# Reading an antibody interface with a Clostridium DUF4250 protein

An isoleucine closes the target sequence, its branched, nonpolar side chain sitting just beyond a strand. The site around it includes helices, strands and loops, with a mix of charged, polar and aromatic residues. The target is a DUF4250 domain-containing protein from Clostridium, possibly just one domain of it, and the binder is an antibody Fv.

Target sequence: MIIDKDQIRNMNPYILLSLVNTKLRDEFENLKDFCKTYDLKEDEIITKMKTIDYKYDSEINQFTSI

Starting design: VH: EVQLVQSGAEVKKPGESLKISCKGSGYNFASYRFGWVRQMPGKGLEWMGIIDPAESIIRYSPSFQGQVTISADKSITTAYLQWSSLKASDTAMYYCARPDRYTRTGAFALWGQGTLVTVSS VL: DIVMTQTPLSSPVTLGQPASISCRSSQSLLELFPLKPLSWLQQRPGQPPRLLIYEISNRFSGVPDRFSGSGAGTDFTLKISRVEAEDVGVYYCMQKIGSRSTFGGGTKVEIK

Predicted complex (target, then binder):
């Protein structure tokens, strides 16, 4: 699956959560590297995940529920 | 070993205030989140709310909004559940529970032992 | 809020026989795929709840394989393939979406 800015912005946040967490677990060491690869802003992803009460946990490199 | 240790049983009269606690122990401070669950005598589980002190987030079930106060002290990894004026109907077992960081939904995998609150005249 | 409805309220079972517990959500959970925000808890008499199943069908650590979960959409099932004496207690389904949760009303499993 190809990830681009428009898909990220329009995607259901729970679907995005699963996609991002899968990529972080399998392919990226941190959120910064993920965002650089897909030309995204970290704050945009973090803000979108907060709308569904998820936060980035850098110790496990995953967005976790509150 | 990670665990949730709750304060001891309370016997109170209607109108009194009360603050009960739930302390997380173990070395992983980043997993510091606390949910509160009520179980009235002979009844099922009811989700009351949750706090994430690191994010300054508190969420209440609609049934408990305005009825209790959830708070935390980050420095001692302790969450609190507080009543300003207890009612006899507040008699229940109160559990704290913590979302699991390794499940996608943060399922409640870790539970405290419970605090029995008895409110009677 | 999403209402979780459990049936039956009580399930008396002969030792060694299967038990089946149903949970229905008031809203479909399919649009939250792949989150699967449905879990099952066990509460033995006098004890706090214990997580059995998460994400519909995954057994939590230390849970015997006689417990299994299944379901989709609005309909979910917990099965115990062979009920043992230690399985006596109340079972709750639970949904947790983000920070918010609701529990089913509970199903009491007892030995007849």

None of these binders has been made or tested, so every structure and binding effect is a prediction. Binder residues carry H: for the heavy chain or L: for the light chain, while target residues have no prefix. Numbering runs sequentially along each chain rather than following an antibody scheme. Each variant is built on, and compared with, the best design so far, called the baseline.

## 1. What does L:F33N do in CDR-L1?

Result: A large predicted gain, and the variant becomes the baseline. The starting design cannot be placed reliably on the target, so the old phenylalanine's contacts are unknown. L:Asn33 rests against Tyr14 and hydrogen bonds to Tyr54, suggesting that a compact amide suits these tyrosines better than a bulky ring with no polar group.

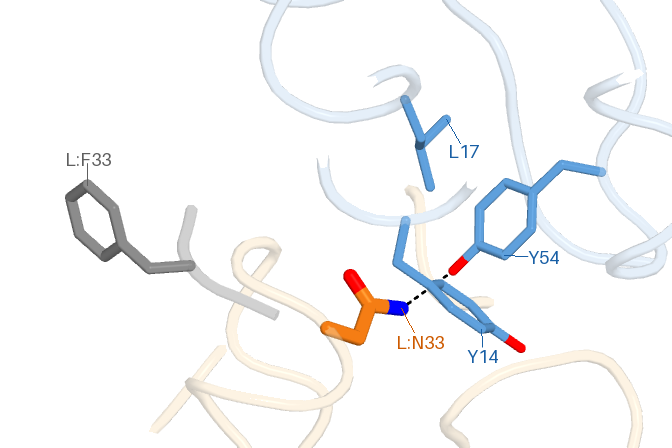
L:F33N near Tyr14, Leu17 and Tyr54, with the old binder laid onto the new pose, the old side chain gray, the new one orange and target residues blue. Here and below, any dashes link polar atoms that lie close in one sampled model; the discussion ignores those that don't recur across predictions.

## 2. How does H:R101Q/L:P34H fare?

Result: The pair is predicted to weaken binding greatly and is dropped. In CDR-H3, H:Arg101 forms a salt bridge with Asp57 and lies against Glu59 and Ile60, whereas neutral glutamine only grazes Asp57. In CDR-L1, L:Pro34 fits against the helix at Tyr14, Ile15 and Ser18. Histidine finds no lasting contact, and neighboring L:Asn33 loses its hold on the tyrosines. Either mutation could account for the loss.

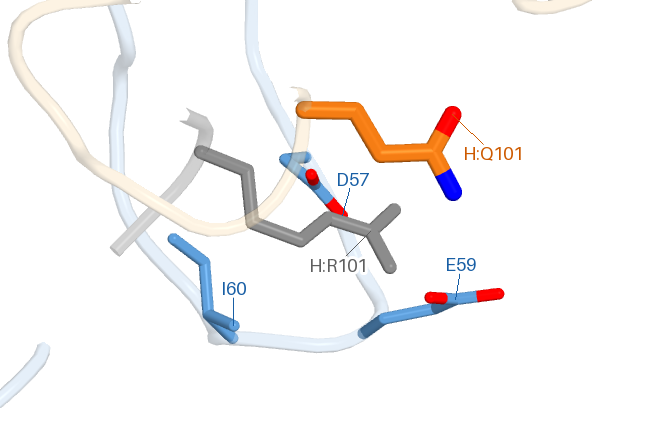
H:R101Q beside target Asp57, Glu59 and Ile60.

## 3. What follows from H:R33P in CDR-H1?

Result: Proline is predicted to strengthen binding greatly and is carried forward. H:Arg33 touches Lys55 and Ile66 and hydrogen bonds to the Ser65 backbone, but it brings its positive charge close to that of Lys55. H:Pro33 keeps just the Ile66 packing, while H:Arg104 gains a hydrogen bond to Gln62. Relief of repulsion plausibly outweighs the contacts given up.

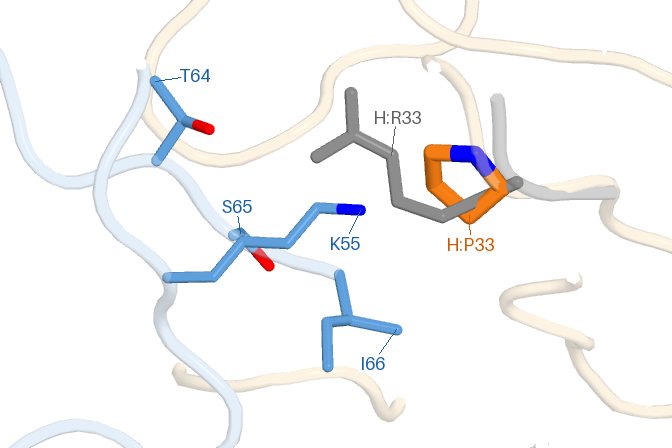
H:R33P with target Lys55, Ser65 and Ile66.

## 4. Does H:R59N make a difference?

Result: A predicted loss, so the baseline stands. H:Arg59 in CDR-H2 makes a salt bridge with Asp53, in a target loop. Asparagine hardly reaches that residue, which suggests that the position benefits from a long, positive side chain.

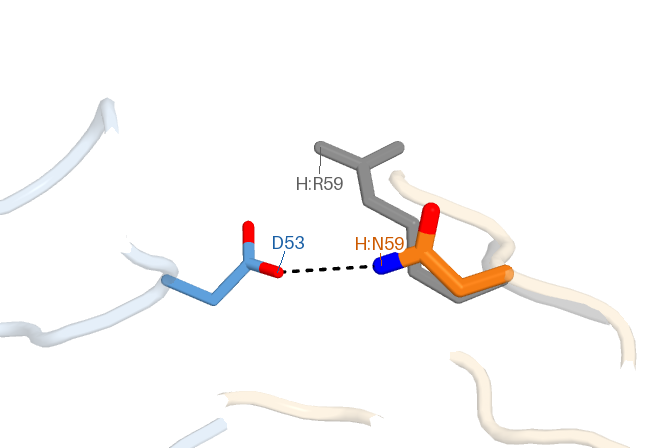
H:R59N next to target Asp53.

## 5. What happens with H:I50F/H:D52N in CDR-H2?

Result: These mutations are predicted to destabilize the complex substantially, and neither is kept. H:Phe50 presses on Ile66, which the original isoleucine only brushes. However, H:Asn52 gives up the aspartate's salt bridge to Lys55 and its packing against Ile66, and CDR-L3 also loses contacts with Ile66. Lost charge and added bulk are both possible causes.

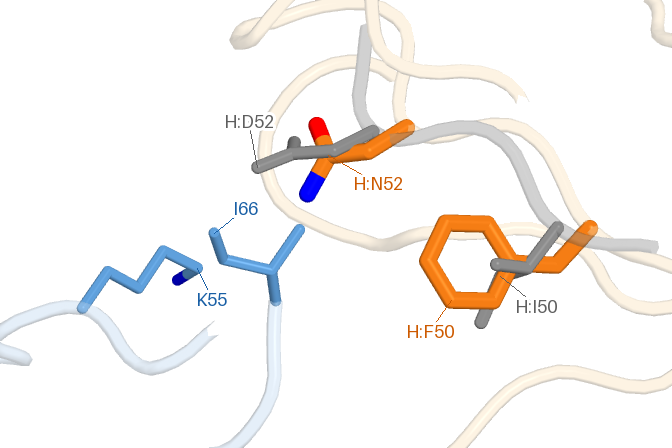
H:I50F/H:D52N around target Lys55 and Ile66.

## 6. What is the effect of L:S99H in CDR-L3?

Result: Histidine is predicted to weaken binding, and serine stays. Either side chain hydrogen bonds to Asp53 and sits against Asp53 and Ile66. The variant even adds contacts elsewhere, including a salt bridge from H:Arg101 to Glu59, so the contacts do not explain the loss.

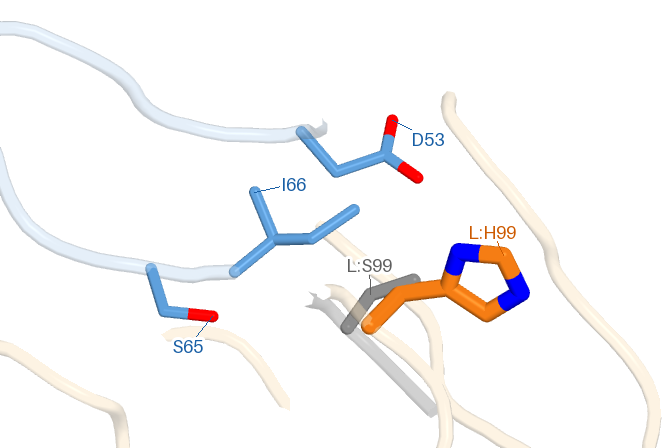
L:S99H among target Asp53, Ser65 and Ile66.

## 7. How does CDR-H3 respond to H:R104T?

Result: Predicted binding is about the same, and the baseline is retained. H:Arg104 hydrogen bonds to Gln62 and lies against it, but also sits near the like charge of Arg25. Threonine removes that charge and leans on Thr64 instead, preserving the backbone hydrogen bond with Ser65. The side-chain trades may roughly cancel.

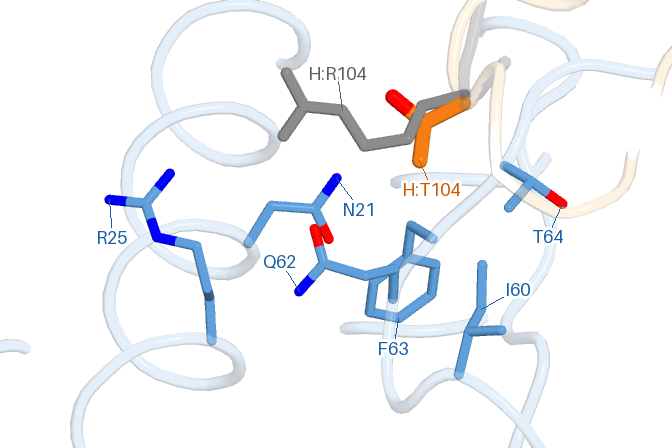
H:R104T with target Arg25, Gln62 and Thr64.

## 8. What does L:N33L change?

Result: The predicted loss is large, and asparagine remains. Leucine touches Tyr14 and Ile15 but cannot supply the asparagine's hydrogen bond to Tyr54, and L:Pro34 slips off Tyr14. Since leucine and phenylalanine both fare much worse than asparagine, the polar amide appears to matter more than hydrophobic surface here.

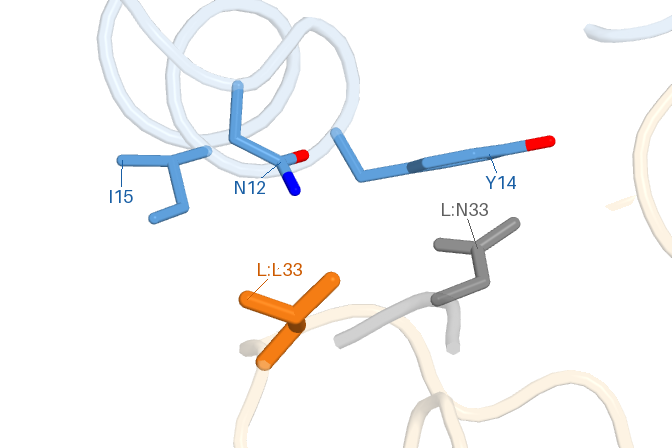
L:N33L near target Asn12, Tyr14 and Ile15, with the old binder laid onto the new pose.

## 9. What comes of H:R104E?

Result: Glutamate is predicted to destabilize the complex strongly and is not adopted. A negative charge might seem a good partner for Arg25, yet no salt bridge appears. The residue loses the arginine's Gln62 contacts, and its backbone hydrogen bonds to Tyr54 instead of Ser65. L:Asn33 loses its own bond to Tyr54, and H:Arg101 its packing against Asp57 and Glu59, suggesting an unfavorable shift of CDR-H3.

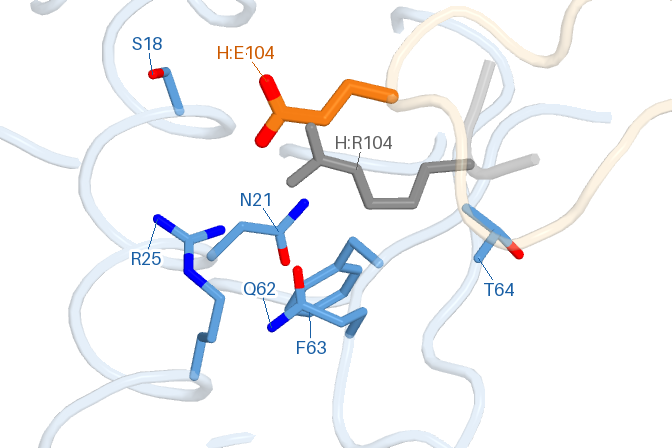
H:R104E with target Asn21, Arg25, Gln62 and Thr64.

## 10. How does L:P34E/L:I97G compare?

Result: A large predicted loss leaves the baseline in place. Of the proline's contacts with Tyr14, Ile15 and Ser18, glutamate retains only Ser18. In CDR-L3, glycine removes the side chain that L:Ile97 lays against Tyr14, and L:Asn33 also disengages. Reduced nonpolar cover on the helix is a likely cause, though the share of each mutation is unknown.

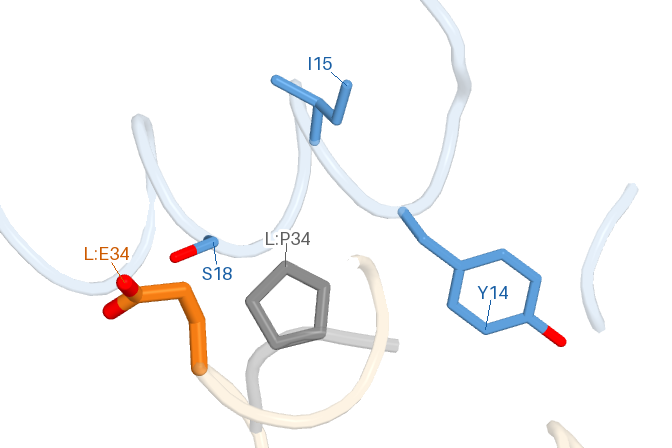
L:P34E beside target Tyr14, Ile15 and Ser18.

## 11. What happens with H:F34Y/L:L32I?

Result: The pair is predicted to stabilize the complex, and both mutations join the baseline. L:Ile32 settles against Tyr14, which leucine only skims, perhaps because its branch lies nearer the backbone. Neither H:Phe34 nor H:Tyr34 in CDR-H1 holds a target contact, so any effect there is presumably indirect. H:Glu55 also gains packing against Lys55. Neither mutation can be credited alone.

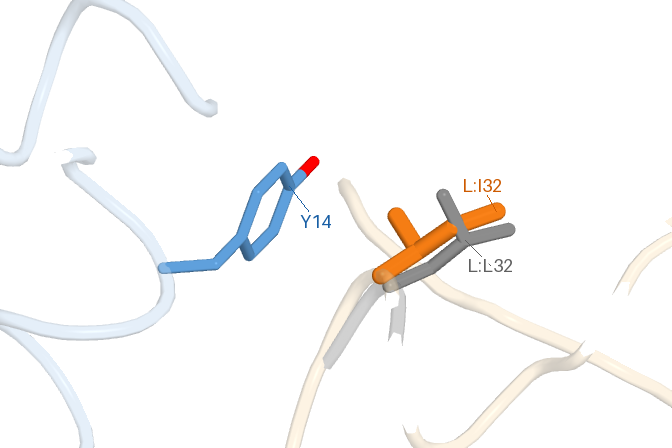
L:L32I next to target Tyr14.

## 12. Does H:E55D make a difference in CDR-H2?

Result: There is no appreciable predicted change, so glutamate stays. H:Glu55 forms a salt bridge with Lys50 and rests against Lys55, while the shorter aspartate pairs with Lys55 instead. Either lysine seems to serve as a partner for the acid.

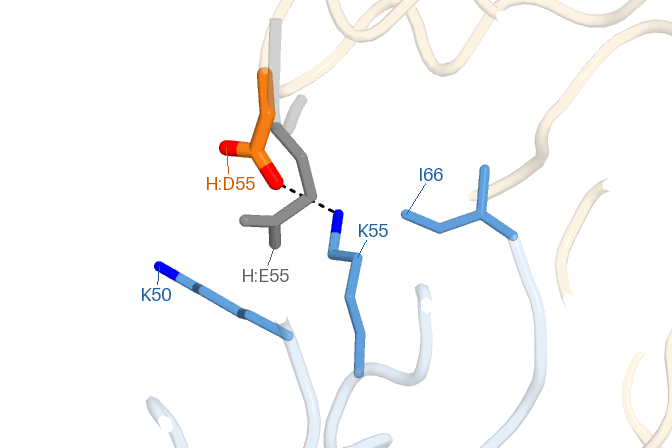
H:E55D with target Lys50, Lys55 and Ile66.

## 13. What about H:E55D/H:R104L?

Result: Predicted binding stays about level, and neither mutation is carried forward. Aspartate again moves the salt bridge from Lys50 to Lys55. Leucine keeps the backbone bond with Ser65, the arginine's steady contact in this baseline, and adds packing against Gln62, while H:Asp52 loses touch with Ile66. A positive charge at H:104 appears dispensable.

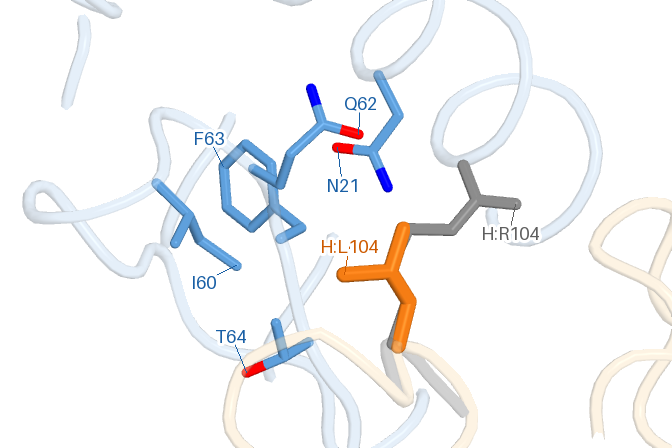
H:R104L near target Ile60, Gln62 and Thr64.

## 14. What does L:K96H do in CDR-L3?

Result: It is predicted to weaken binding sharply, and lysine is retained. L:Lys96 hydrogen bonds to Ser65 and to the backbone of Ile66, whereas histidine makes only glancing contact with Tyr54. The shorter, stiffer side chain probably cannot deliver a donor to the end of the target chain.

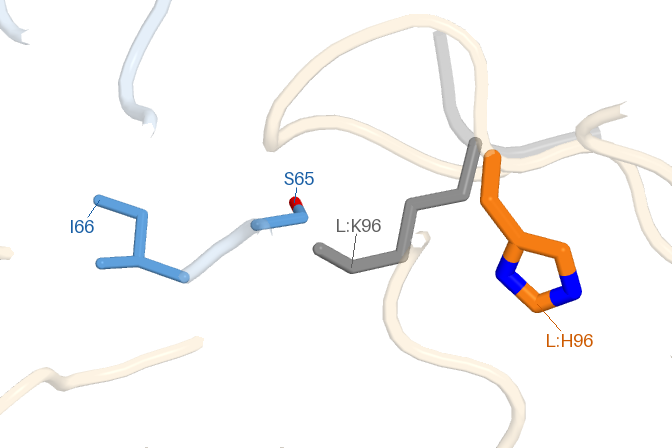
L:K96H beside target Ser65 and Ile66.

## 15. How does H:R104K fare?

Result: The predicted effect is essentially neutral, leaving arginine in place. Lysine adds packing against Gln62 and Thr64 and preserves the backbone bond with Ser65. Every tolerated residue at H:104 keeps that bond, and glutamate does not, so backbone placement seems to count for more than side-chain contacts.

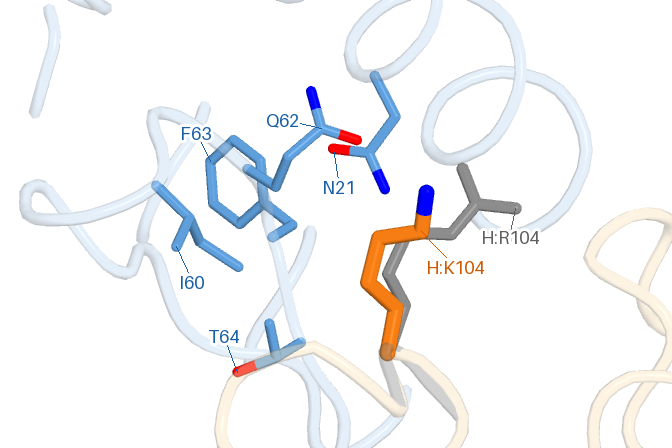
H:R104K with target Gln62, Phe63 and Thr64.

## 16. What is the effect of L:L35F in CDR-L1?

Result: Phenylalanine brings a large predicted loss and is discarded. L:Leu35 nestles against Leu17, Ser18 and Tyr54. The ring keeps Leu17 and Ser18 but exchanges Tyr54 for Asn21. Meanwhile L:Ile32 leaves Tyr14, L:Pro34 leaves Ile15 and H:Ile57 leaves Ile66, as though the extra bulk pries the surfaces apart.

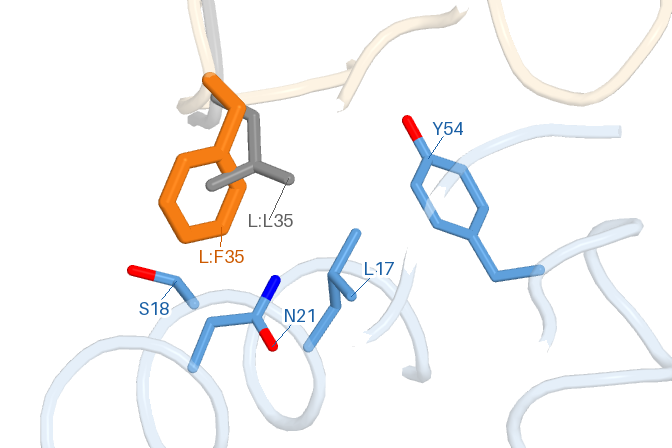
L:L35F among target Leu17, Ser18, Asn21 and Tyr54.

## 17. What follows from L:K96V/L:S99I?

Result: The combination is predicted to destabilize the complex severely, and the baseline holds. The variant has no reliable modelled placement, so its contacts cannot be read. Nonpolar side chains cannot reproduce the hydrogen bonds from L:Lys96 to Ser65 and Ile66 or from L:Ser99 to Asp53, which may explain the loss without singling out either mutation.

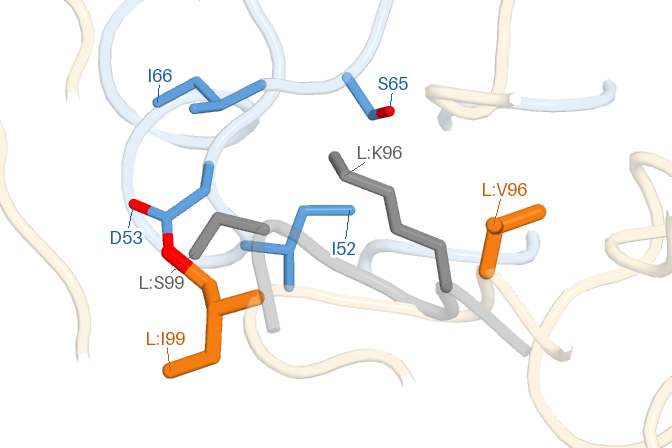
L:K96V/L:S99I with target Asp53, Ser65 and Ile66.

## 18. What does H:I50Y change?

Result: A predicted loss, so isoleucine remains. Tyrosine turns a faint contact with Ile66 into packing and hydrogen bonds to Asp53. In exchange, L:Ser99 loses its bond to Asp53, L:Gly98 its backbone bond to Ser65, and H:Ile57 its contact with Ile66. Both variants with a ring at H:50 disturb CDR-L3 contacts, pointing to crowding.

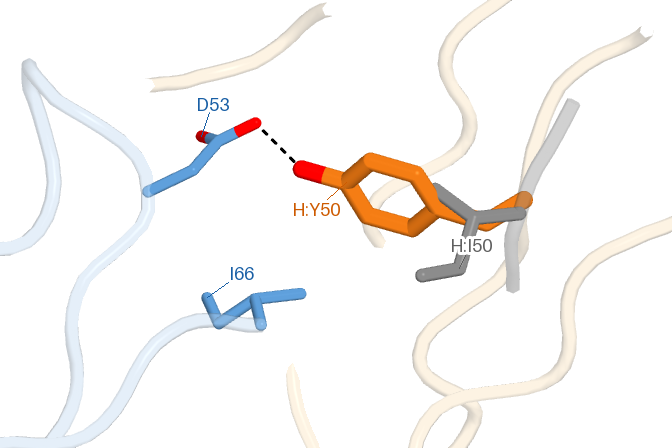
H:I50Y beside target Asp53 and Ile66.

## Which design comes out best?

The best design carries H:R33P/H:F34Y/L:L32I/L:F33N. It shows a large predicted gain over the start, and its interface is modelled with confidence.

Final design: VH: EVQLVQSGAEVKKPGESLKISCKGSGYNFASYPYGWVRQMPGKGLEWMGIIDPAESIIRYSPSFQGQVTISADKSITTAYLQWSSLKASDTAMYYCARPDRYTRTGAFALWGQGTLVTVSS VL: DIVMTQTPLSSPVTLGQPASISCRSSQSLLEINPLKPLSWLQQRPGQPPRLLIYEISNRFSGVPDRFSGSGAGTDFTLKISRVEAEDVGVYYCMQKIGSRSTFGGGTKVEIK

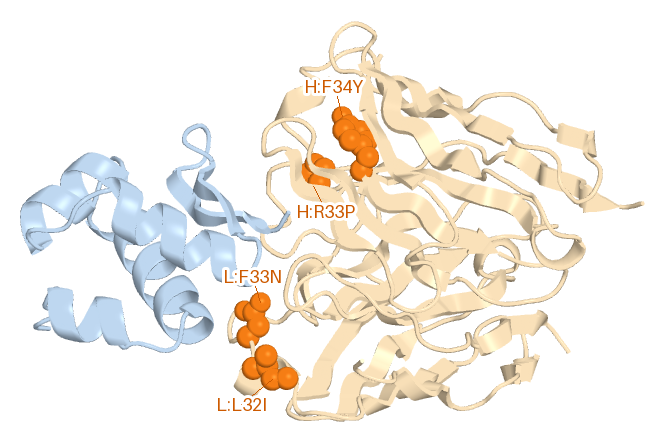
The whole final complex, with the target pale blue, the binder pale orange and the side chains that differ from the start as orange spheres.

## What does this target want from a binder?

Along the helix bearing Tyr14, the predictions favor closely fitted aliphatic side chains: L:Ile32, L:Pro34, L:Leu35 and L:Ile97. Among them belongs a small polar residue, L:Asn33, which hydrogen bonds to Tyr54.

At the end of the target chain, they favor H:Pro33 and H:Ile57 against Ile66, with hydrogen bonds from L:Lys96 to Ser65 and Ile66, from the L:Gly98 and H:104 backbones to Ser65, and from L:Ser99 to nearby Asp53. The side chain at H:104 can vary as long as its backbone bond survives.

Elsewhere they favor complementary charges: H:Arg59 for Asp53, H:Arg101 for Asp57, and H:Asp52 with either acid at H:55 for the Lys50 and Lys55 patch. H:Tyr102 adds packing against Ile60.

The predictions argue against arginine at H:33, glutamate at H:104, nonpolar residues at L:33, shorter replacements for H:Arg59 or L:Lys96, and aromatic rings at H:50, L:35 or L:99. They favor preserving the fit of neighboring residues over adding a contact at their expense.